Scientist: The target is DNA-directed RNA polymerase subunit Rpo4 from Archaeoglobi: MTFKEVIEFQYITVAEAKEVLEKLVEKRKEIGELSFEARKTMNYLSAVAKLDAEKARELVDELEKLPHVTREIAIKIADILPDIPDEVRVVYAKERVTLTPEQIQEILDIVKKYKN

The starting design is a 94-residue minibinder: GVEARLRAAIEAARNSPLKRWALLRIRGREYIALESSATFTVRESERVALDRARRRANRELRRQNAHVSVSLARQPDGTYLATVRYYKQIERLN

Folding the sequences together gives this model.
């Protein structure tokens, strides 16, 4: 498929998206200078972010070291912070991949380090 | 027990963490954006599948979206699974 427009993009965690908007508000001095969509987004990200951005980046980097975890999957895991195997399985539901119990536990062990 | 936690995990995944956020750069302009997608099955030829996917992509470009891509996956039954991916620009950063 050759439908394309030249853009550069990078997926980020919820925590990183929150950091981006917080820094933008600081630069612009007032949250009222954000668009309606950006203010809605800020409220959403503040409600759902579970880690600060630096810890989220570290967790993604550590998860990505696992052979069964791509960066995109690591970002989803860092956003969810799964406690139980089924929460990990949900991340993989659309990946057409079935993890072994050992693979799931590797993920949970890494995530646990960041939940303290 | 276990069944209740499974249901809760599915609901949590649906409602919050499966949205994909991205930073975009387009011709020097930077944005924070939210990824979205549409997926559908086409029973006709590859040409028809591409045409339908392209029409959906053009619709999304007209509505508010910065980037649209299309993919097709031929299924074992001969049909095509089309995915149209696009990014909703939330705010310009610079």
């Amino acid at each position: 498929m050759t439908f394309k427009e030249v853009i550069e993009f990078q997926y980020i965690t919820v925590a990183e998206a929150k950091e981006v908007l917080e820094k933008l508000v600081e630069k612009r001095k007032e949250i009222g200078e954000l668009s309606f969509e950006a203010r809605k987004t800020m409220n959403y990200l503040s409600a759902v972010a579970k880690l600060d951005a630096e810890k989220a980046r570290e967790l993604v980097d550590e998860l990505e070291k696992l052979p069964h975890v791509t960066r995109e999957i690591a970002i989803k895991i860092a956003d969810i912070l799964p406690d139980i195997p089924d929460e990990v399985r949900v991340v993989y539901a659309k990946e057409r991949v079935t993890l072994t119990p050992e693979q799931i536990q590797e993920i949970l062990d890494i995530v646990k380090k960041y939940k303290n | 027990g276990v069944e209740a936690r499974l249901r809760a995990a599915i609901e949590a995944a649906r409602n919050s963490p499966l949205k994909r956020w991205a930073l975009l750069r387009i011709r020097g302009r930077e944005y924070i954006a939210l990824e979205s997608s549409a997926t559908f099955t086409v029973r006709e030829s590859e040409r028809v599948a591409l045409d339908r996917a392209r029409r959906r992509a053009n619709r999304e470009l007209r509505r508010q979206n910065a980037h649209v891509s299309v993919s097709l996956a031929r299924q074992p039954d001969g049909t095509y699974l089309a995915t149209v991916r696009y990014y909703k620009q939330i705010e310009r950063l610079n």

What does the site look like?

Colleague: The binder's first strand pairs with the backbone of target Glu8, Gln10 and Ile12. Binder Trp21, Ile32 and Ile90 cover a helical surface that includes target Ala17, Val20 and Thr41, and salt bridges reach target Glu8, Arg28, Glu37 and Glu72. All structures and binding effects here come from computation, not measurement.

Scientist: Does E91D reduce the binder's predicted affinity?

Colleague: Yes, it seems to decrease. Binder Glu91, in the fourth strand, forms a salt bridge with target Arg28, hydrogen-bonds to Ser35 and touches Leu34 and Ala38. Aspartate keeps the bridge and meets target Leu24 but loses the rest, probably because it is one carbon shorter. Glutamate stays.

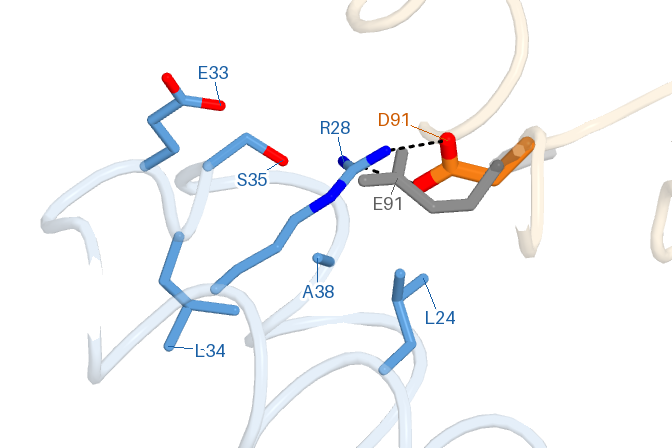
E91D near target Arg28, Leu34 and Ser35, with the old side chain gray, the new one orange and target residues blue. Here and below, any dashes link polar atoms that lie close in one sampled model; the text counts only contacts that most of the models share.

Scientist: Is R47L predicted to strengthen or weaken binding?

Colleague: Neither; predicted binding stays about the same. Neither side chain makes a lasting target contact from this spot in the binder's second helix. Binder Ile26 and Glu91 lose touch with target Ile7 and Leu34, respectively. The starting design remains the current lead.

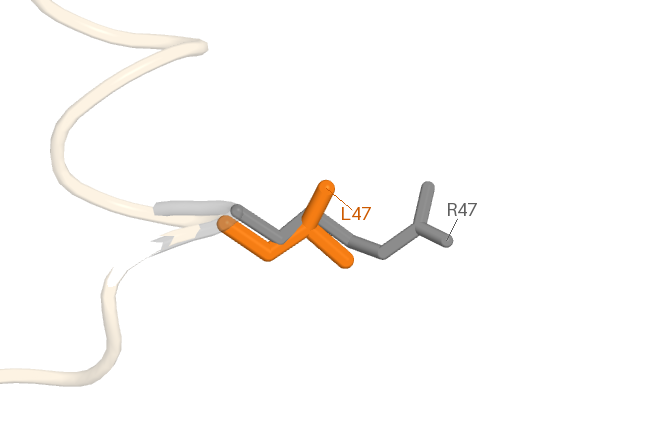
R47L, with the old binder laid onto the new pose and no target residue close enough to draw.

Scientist: Say whether P17G hurts or helps.

Colleague: Neither, by the prediction. This binder loop proline only grazes target Ile80, so there seems little to lose when glycine drops that contact. The change is set aside.

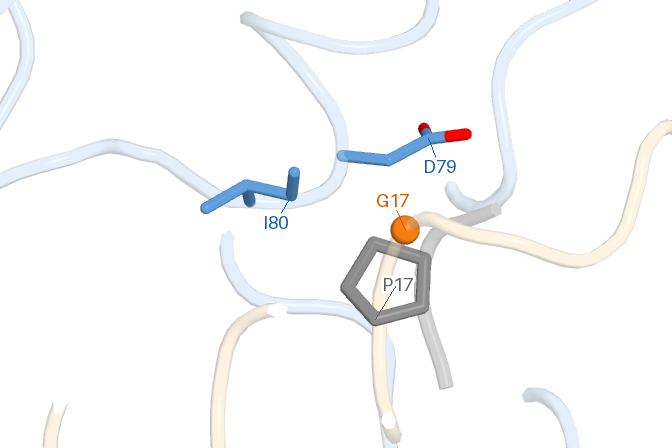
P17G beside target Asp79 and Ile80.

Scientist: Can you tell me whether A13V improves the modelled affinity?

Colleague: No, it holds steady. In the binder's first helix, Ala13 touches target Val90, and valine also reaches Ile80 and Val91. The extra hydrophobic contact brings no clear advantage, so alanine stays.

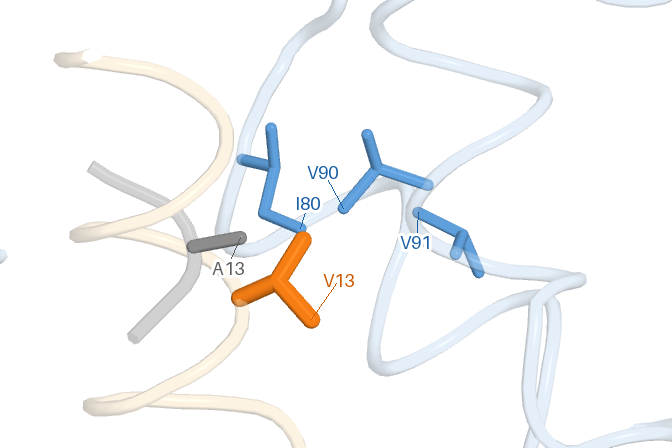
A13V with target Ile80, Val90 and Val91.

Scientist: True or false: R20P weakens predicted binding.

Colleague: True, it comes out weaker. Binder Arg20, in the first strand, lies against target Tyr11 and forms a salt bridge with Glu72. Proline keeps only the tyrosine contact. It also restricts the backbone and lacks an amide hydrogen, which may matter more than the lost charge so close to the strand pairing. It is not kept.

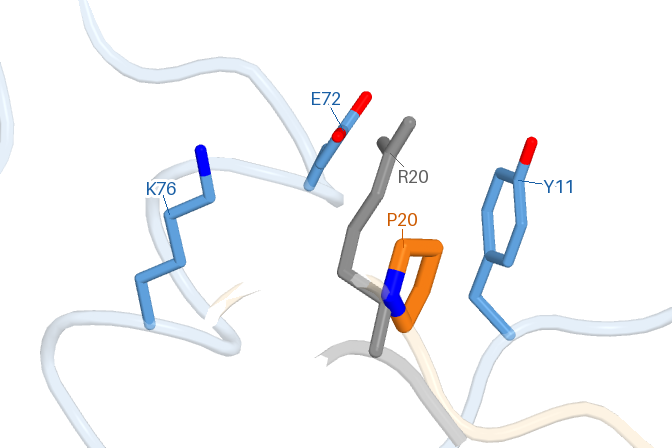
R20P with target Tyr11, Glu72 and Lys76.

Scientist: Weaker or stronger: the binder with S16I?

Colleague: Neither, according to the prediction. Binder Ser16, in a loop, has no regular partner on the target. Isoleucine reaches target Ile80, and binder Val70 gains a contact with target Phe3. These added contacts seem to count for little, so serine stays.

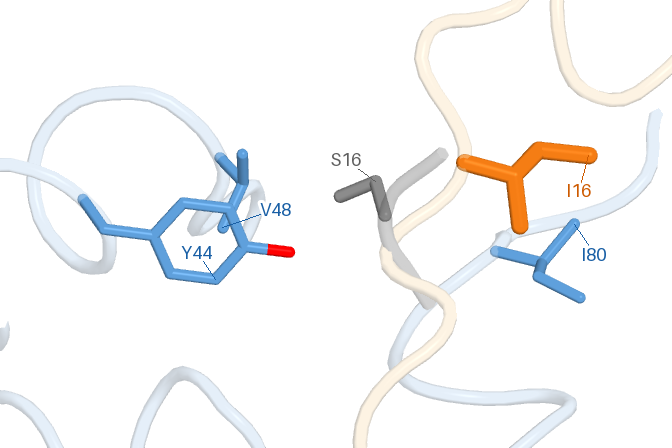
S16I near target Tyr44, Val48 and Ile80.

Scientist: Does A22G lower the expected affinity?

Colleague: No, computed affinity rises, and this variant becomes the current lead. Binder Ala22, in the first strand, rests against target Tyr11, whereas glycine just brushes Phe9 through Ile12. Binder Arg20 gains a hydrogen bond to target Tyr11, binder Ser16 a backbone hydrogen bond to target Lys94, and binder Arg14 a contact with target Ala93, while contacts with target Val14 and Val90 fade. Removing the methyl group may let the neighbours settle more favorably.

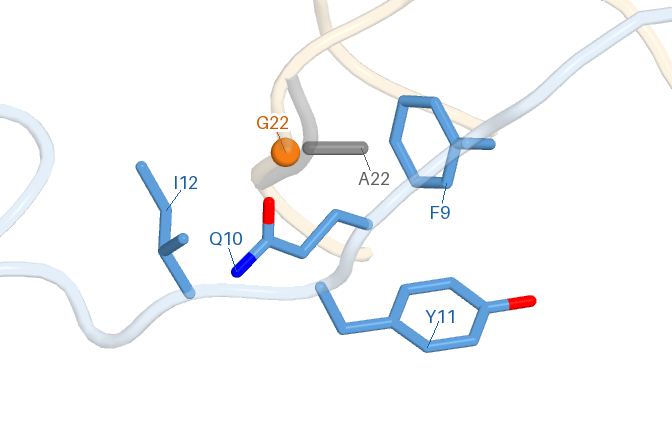
A22G alongside target Phe9, Gln10, Tyr11 and Ile12.

Scientist: Is W21N expected to strengthen or weaken that lead's binding?

Colleague: Neither; it seems steady. Asparagine keeps this first-strand position's backbone hydrogen bond with target Ile12 and its contact with Ala17, but gives up Thr41, Tyr44 and Leu45. Hydrogen bonds to target Tyr11 also go. The backbone pairing may count for more here than the large ring, though the lead retains tryptophan.

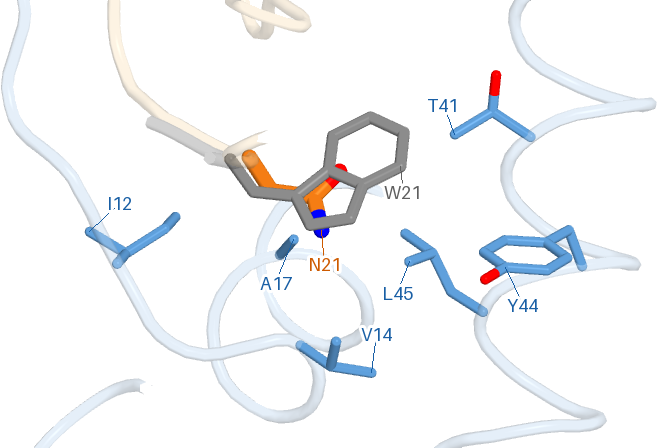
W21N among target Ile12, Ala17, Thr41, Tyr44 and Leu45.

Scientist: Does H67V hurt or help?

Colleague: Neither; the prediction hardly moves. Binder His67, in the third strand, touches target Ile7, while valine finds no stable partner. That contact appears dispensable, but nothing favors adopting the change.

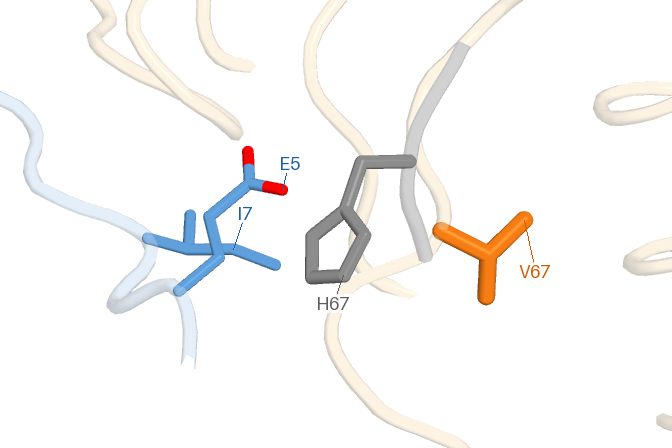
H67V near target Glu5 and Ile7.

Scientist: Tell me whether R20V improves predicted affinity.

Colleague: No, it is level in the model, so arginine stays. Valine touches target Tyr11 and Lys76 but loses the hydrogen bond to Tyr11 and the salt bridge with Glu72. Binder Arg85 picks up that glutamate, which may compensate. Valine also suits a strand far better than proline does.

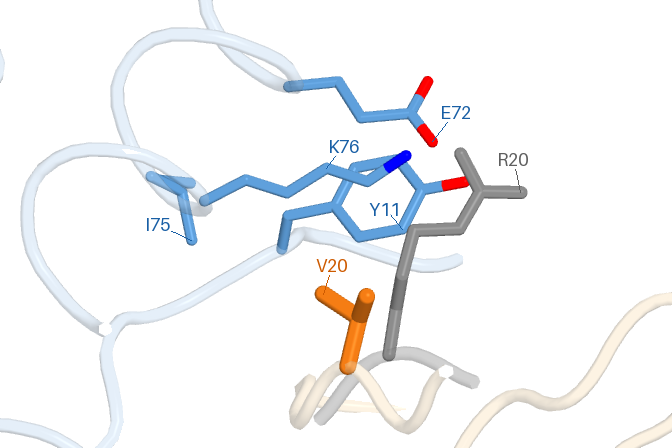
R20V with target Tyr11, Glu72, Ile75 and Lys76.

Scientist: True or false: A13F makes this a weaker binder in the model.

Colleague: False; its predicted binding barely shifts. In the current lead, binder Ala13 only skims target Val90, Ala93 and Lys94. Phenylalanine leans on that lysine, but binder Leu6 and Arg14 lose their contacts with target Asp86 and Ala93. The effects may cancel, and the change is left out.

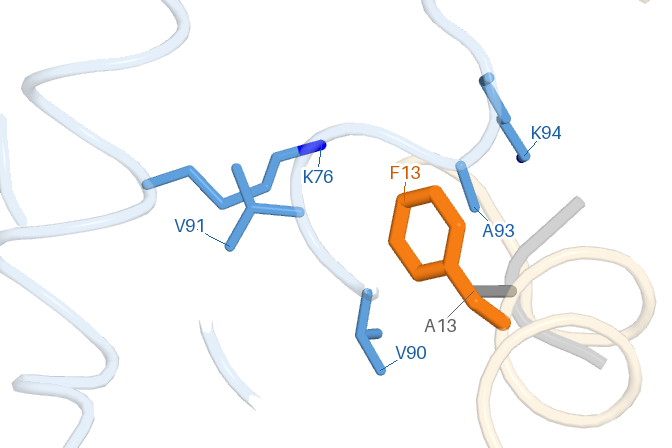
A13F near target Val90, Ala93 and Lys94.

Scientist: Weaker or stronger with I90R?

Colleague: Weaker, as modelled. Binder Ile90, in the fourth strand, nestles against target Glu37, Ala38 and Thr41. Arginine hardly reaches Thr41, and binder Lys88 loses its salt bridge with target Glu37. Despite the nearby acid, this patch seems to suit a compact hydrophobic side chain better than a long charged one. Isoleucine stays.

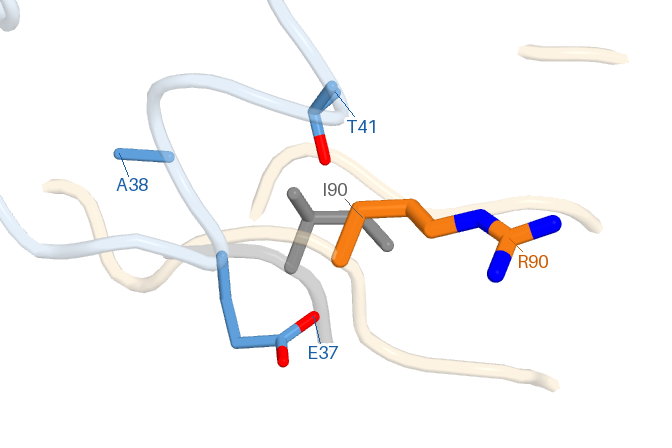
I90R with target Glu37, Ala38 and Thr41.

Scientist: Does L18D reduce computed affinity?

Colleague: No, it seems to increase. Binder Leu18 sits in a loop, making glancing contact with target Lys76 and Lys94. Aspartate forms a salt bridge with Lys76, and a negative charge plausibly fits better between two lysines. The gain comes even though binder Arg20 loses its hydrogen bond to target Tyr11 and its bridge to Glu72. The current lead is now L18D/A22G.

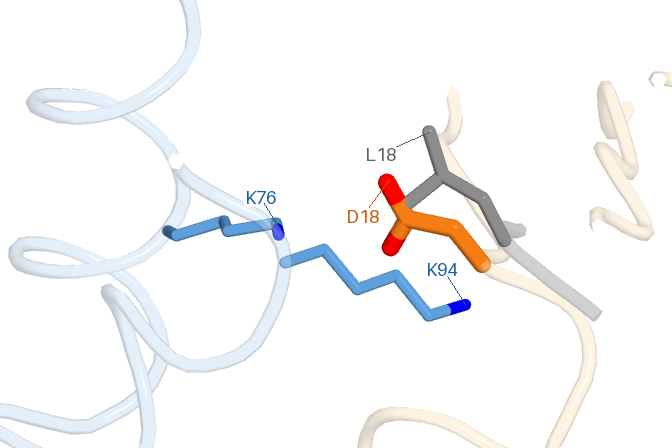
L18D with target Lys76 and Lys94.

Scientist: Is R20S predicted to strengthen or weaken binding?

Colleague: Neither; it stays about level. Binder Arg20 now touches target Tyr11, Glu72 and Lys76 and hydrogen-bonds to the Glu72 backbone, but brings its positive charge close to Lys76. Serine keeps only Tyr11. Relief from repulsion may offset the lost contacts, and the lead is unchanged.

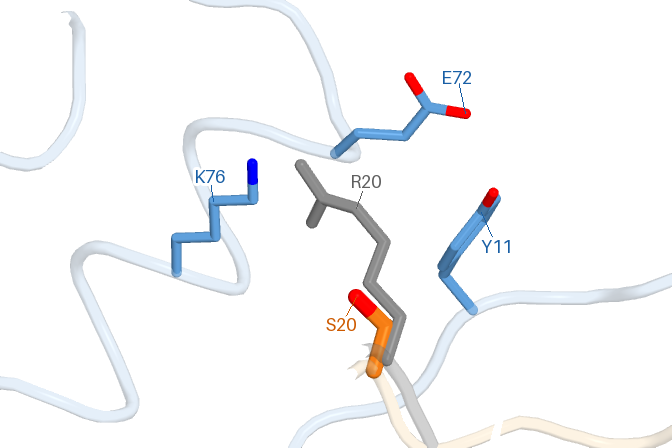
R20S beside target Tyr11, Glu72 and Lys76.

Scientist: Say whether L24W hurts or helps.

Colleague: Neither; predicted binding is much the same. Binder Leu24, in the first strand, touches target Ile7 and Phe9, and tryptophan touches only Phe9. Binder Asp18 gains a salt bridge with target Lys94, while binder Ile26 and Tyr87 lose contacts. Added bulk offers no evident benefit, so leucine stays.

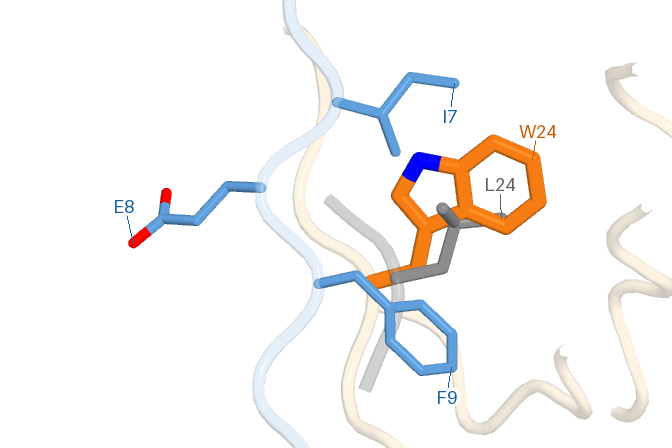
L24W alongside target Ile7, Glu8 and Phe9.

Scientist: Can you tell me whether R20Y improves the expected affinity?

Colleague: No, it is steady as modelled. Tyrosine touches target Tyr11, Glu72 and Lys76, without arginine's hydrogen bond or charge repulsion. Target Lys76 trades its salt bridge with binder Asp18 for backbone hydrogen bonds with binder Ser16 and Lys19. That looks like an even exchange, and it is not carried forward.

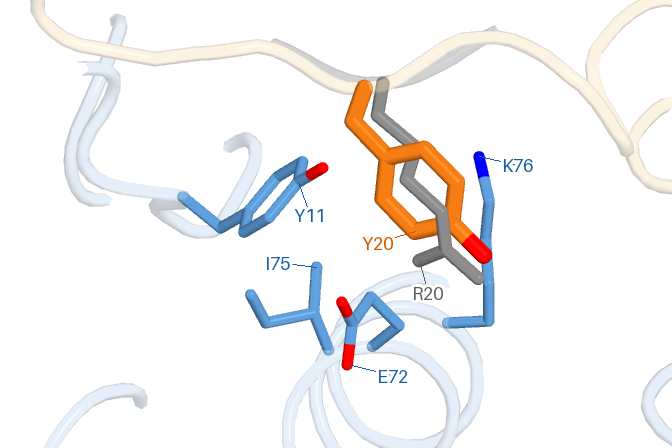
R20Y with target Tyr11, Glu72, Ile75 and Lys76.

Scientist: True or false: R47L, made this time on L18D/A22G, weakens predicted binding.

Colleague: False, predicted binding becomes far stronger, and the change joins the current lead. Binder Arg47 has no lasting target contact, while leucine lightly touches target Phe3, and binder Asp51, a helical turn away, now rests on that ring. Binder Asp18 switches its salt bridge from target Lys76 to Lys94, and binder Arg20 regains its bridge to target Glu72.

Leucine may help the second helix settle against target Phe3, but its own faint contact does not explain so large a gain. The same change is neutral in the second round, so its effect appears to depend on L18D, A22G or both.

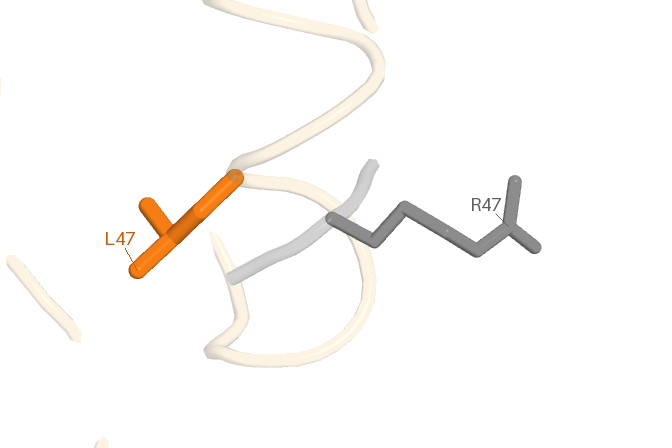
R47L, with the old binder superimposed on the new pose and no target residue near enough to show.

Scientist: Weaker or stronger: the binder with Y80L?

Colleague: Neither; the prediction scarcely changes. At this position in the binder's fourth strand, both tyrosine and leucine lack a lasting target contact, which fits the flat result. Tyrosine stays.

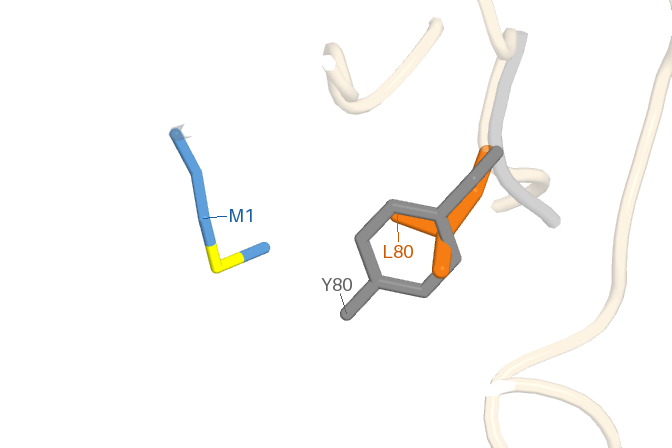
Y80L with target Met1.

Scientist: Which design ranks highest overall?

Colleague: L18D/A22G/R47L, which has a confidently modelled interface and is predicted to bind far better than the start: GVEARLRAAIEAARNSPDKRWGLLRIRGREYIALESSATFTVRESELVALDRARRRANRELRRQNAHVSVSLARQPDGTYLATVRYYKQIERLN

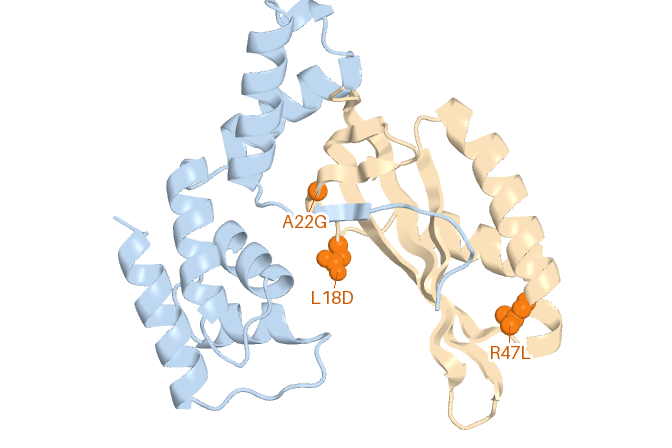
The whole final complex, with the target pale blue, the binder pale orange and the L18D/A22G/R47L changes as orange spheres.

Scientist: So what does this target want from a binder?

Colleague: The predictions favor a strand whose positions 21, 23 and 25 pair with the backbone of target Ile12, Gln10 and Glu8, with glycine rather than alanine at binder position 22. Hydrophobic side chains cover the target's helices: binder Ile32 on target Ala17, Val20 and Leu21, and binder Ile90 on target Ala38 and Thr41. In the best design, the binder's second helix and third strand also gather around target Phe3, and leucine is favored at binder position 47 once Asp18 and Gly22 are present.

They also favor acids facing the target's basic residues: aspartate at binder position 18 for target Lys76 or Lys94, and glutamate at 91, long enough to reach both target Arg28 and Ser35.

The choices to avoid, by these predictions, are aspartate at binder position 91, arginine at 90 and proline at 20, a position that otherwise accepts valine, serine and tyrosine. Larger hydrophobic side chains at 13, 16 and 24 bring no clear predicted gain.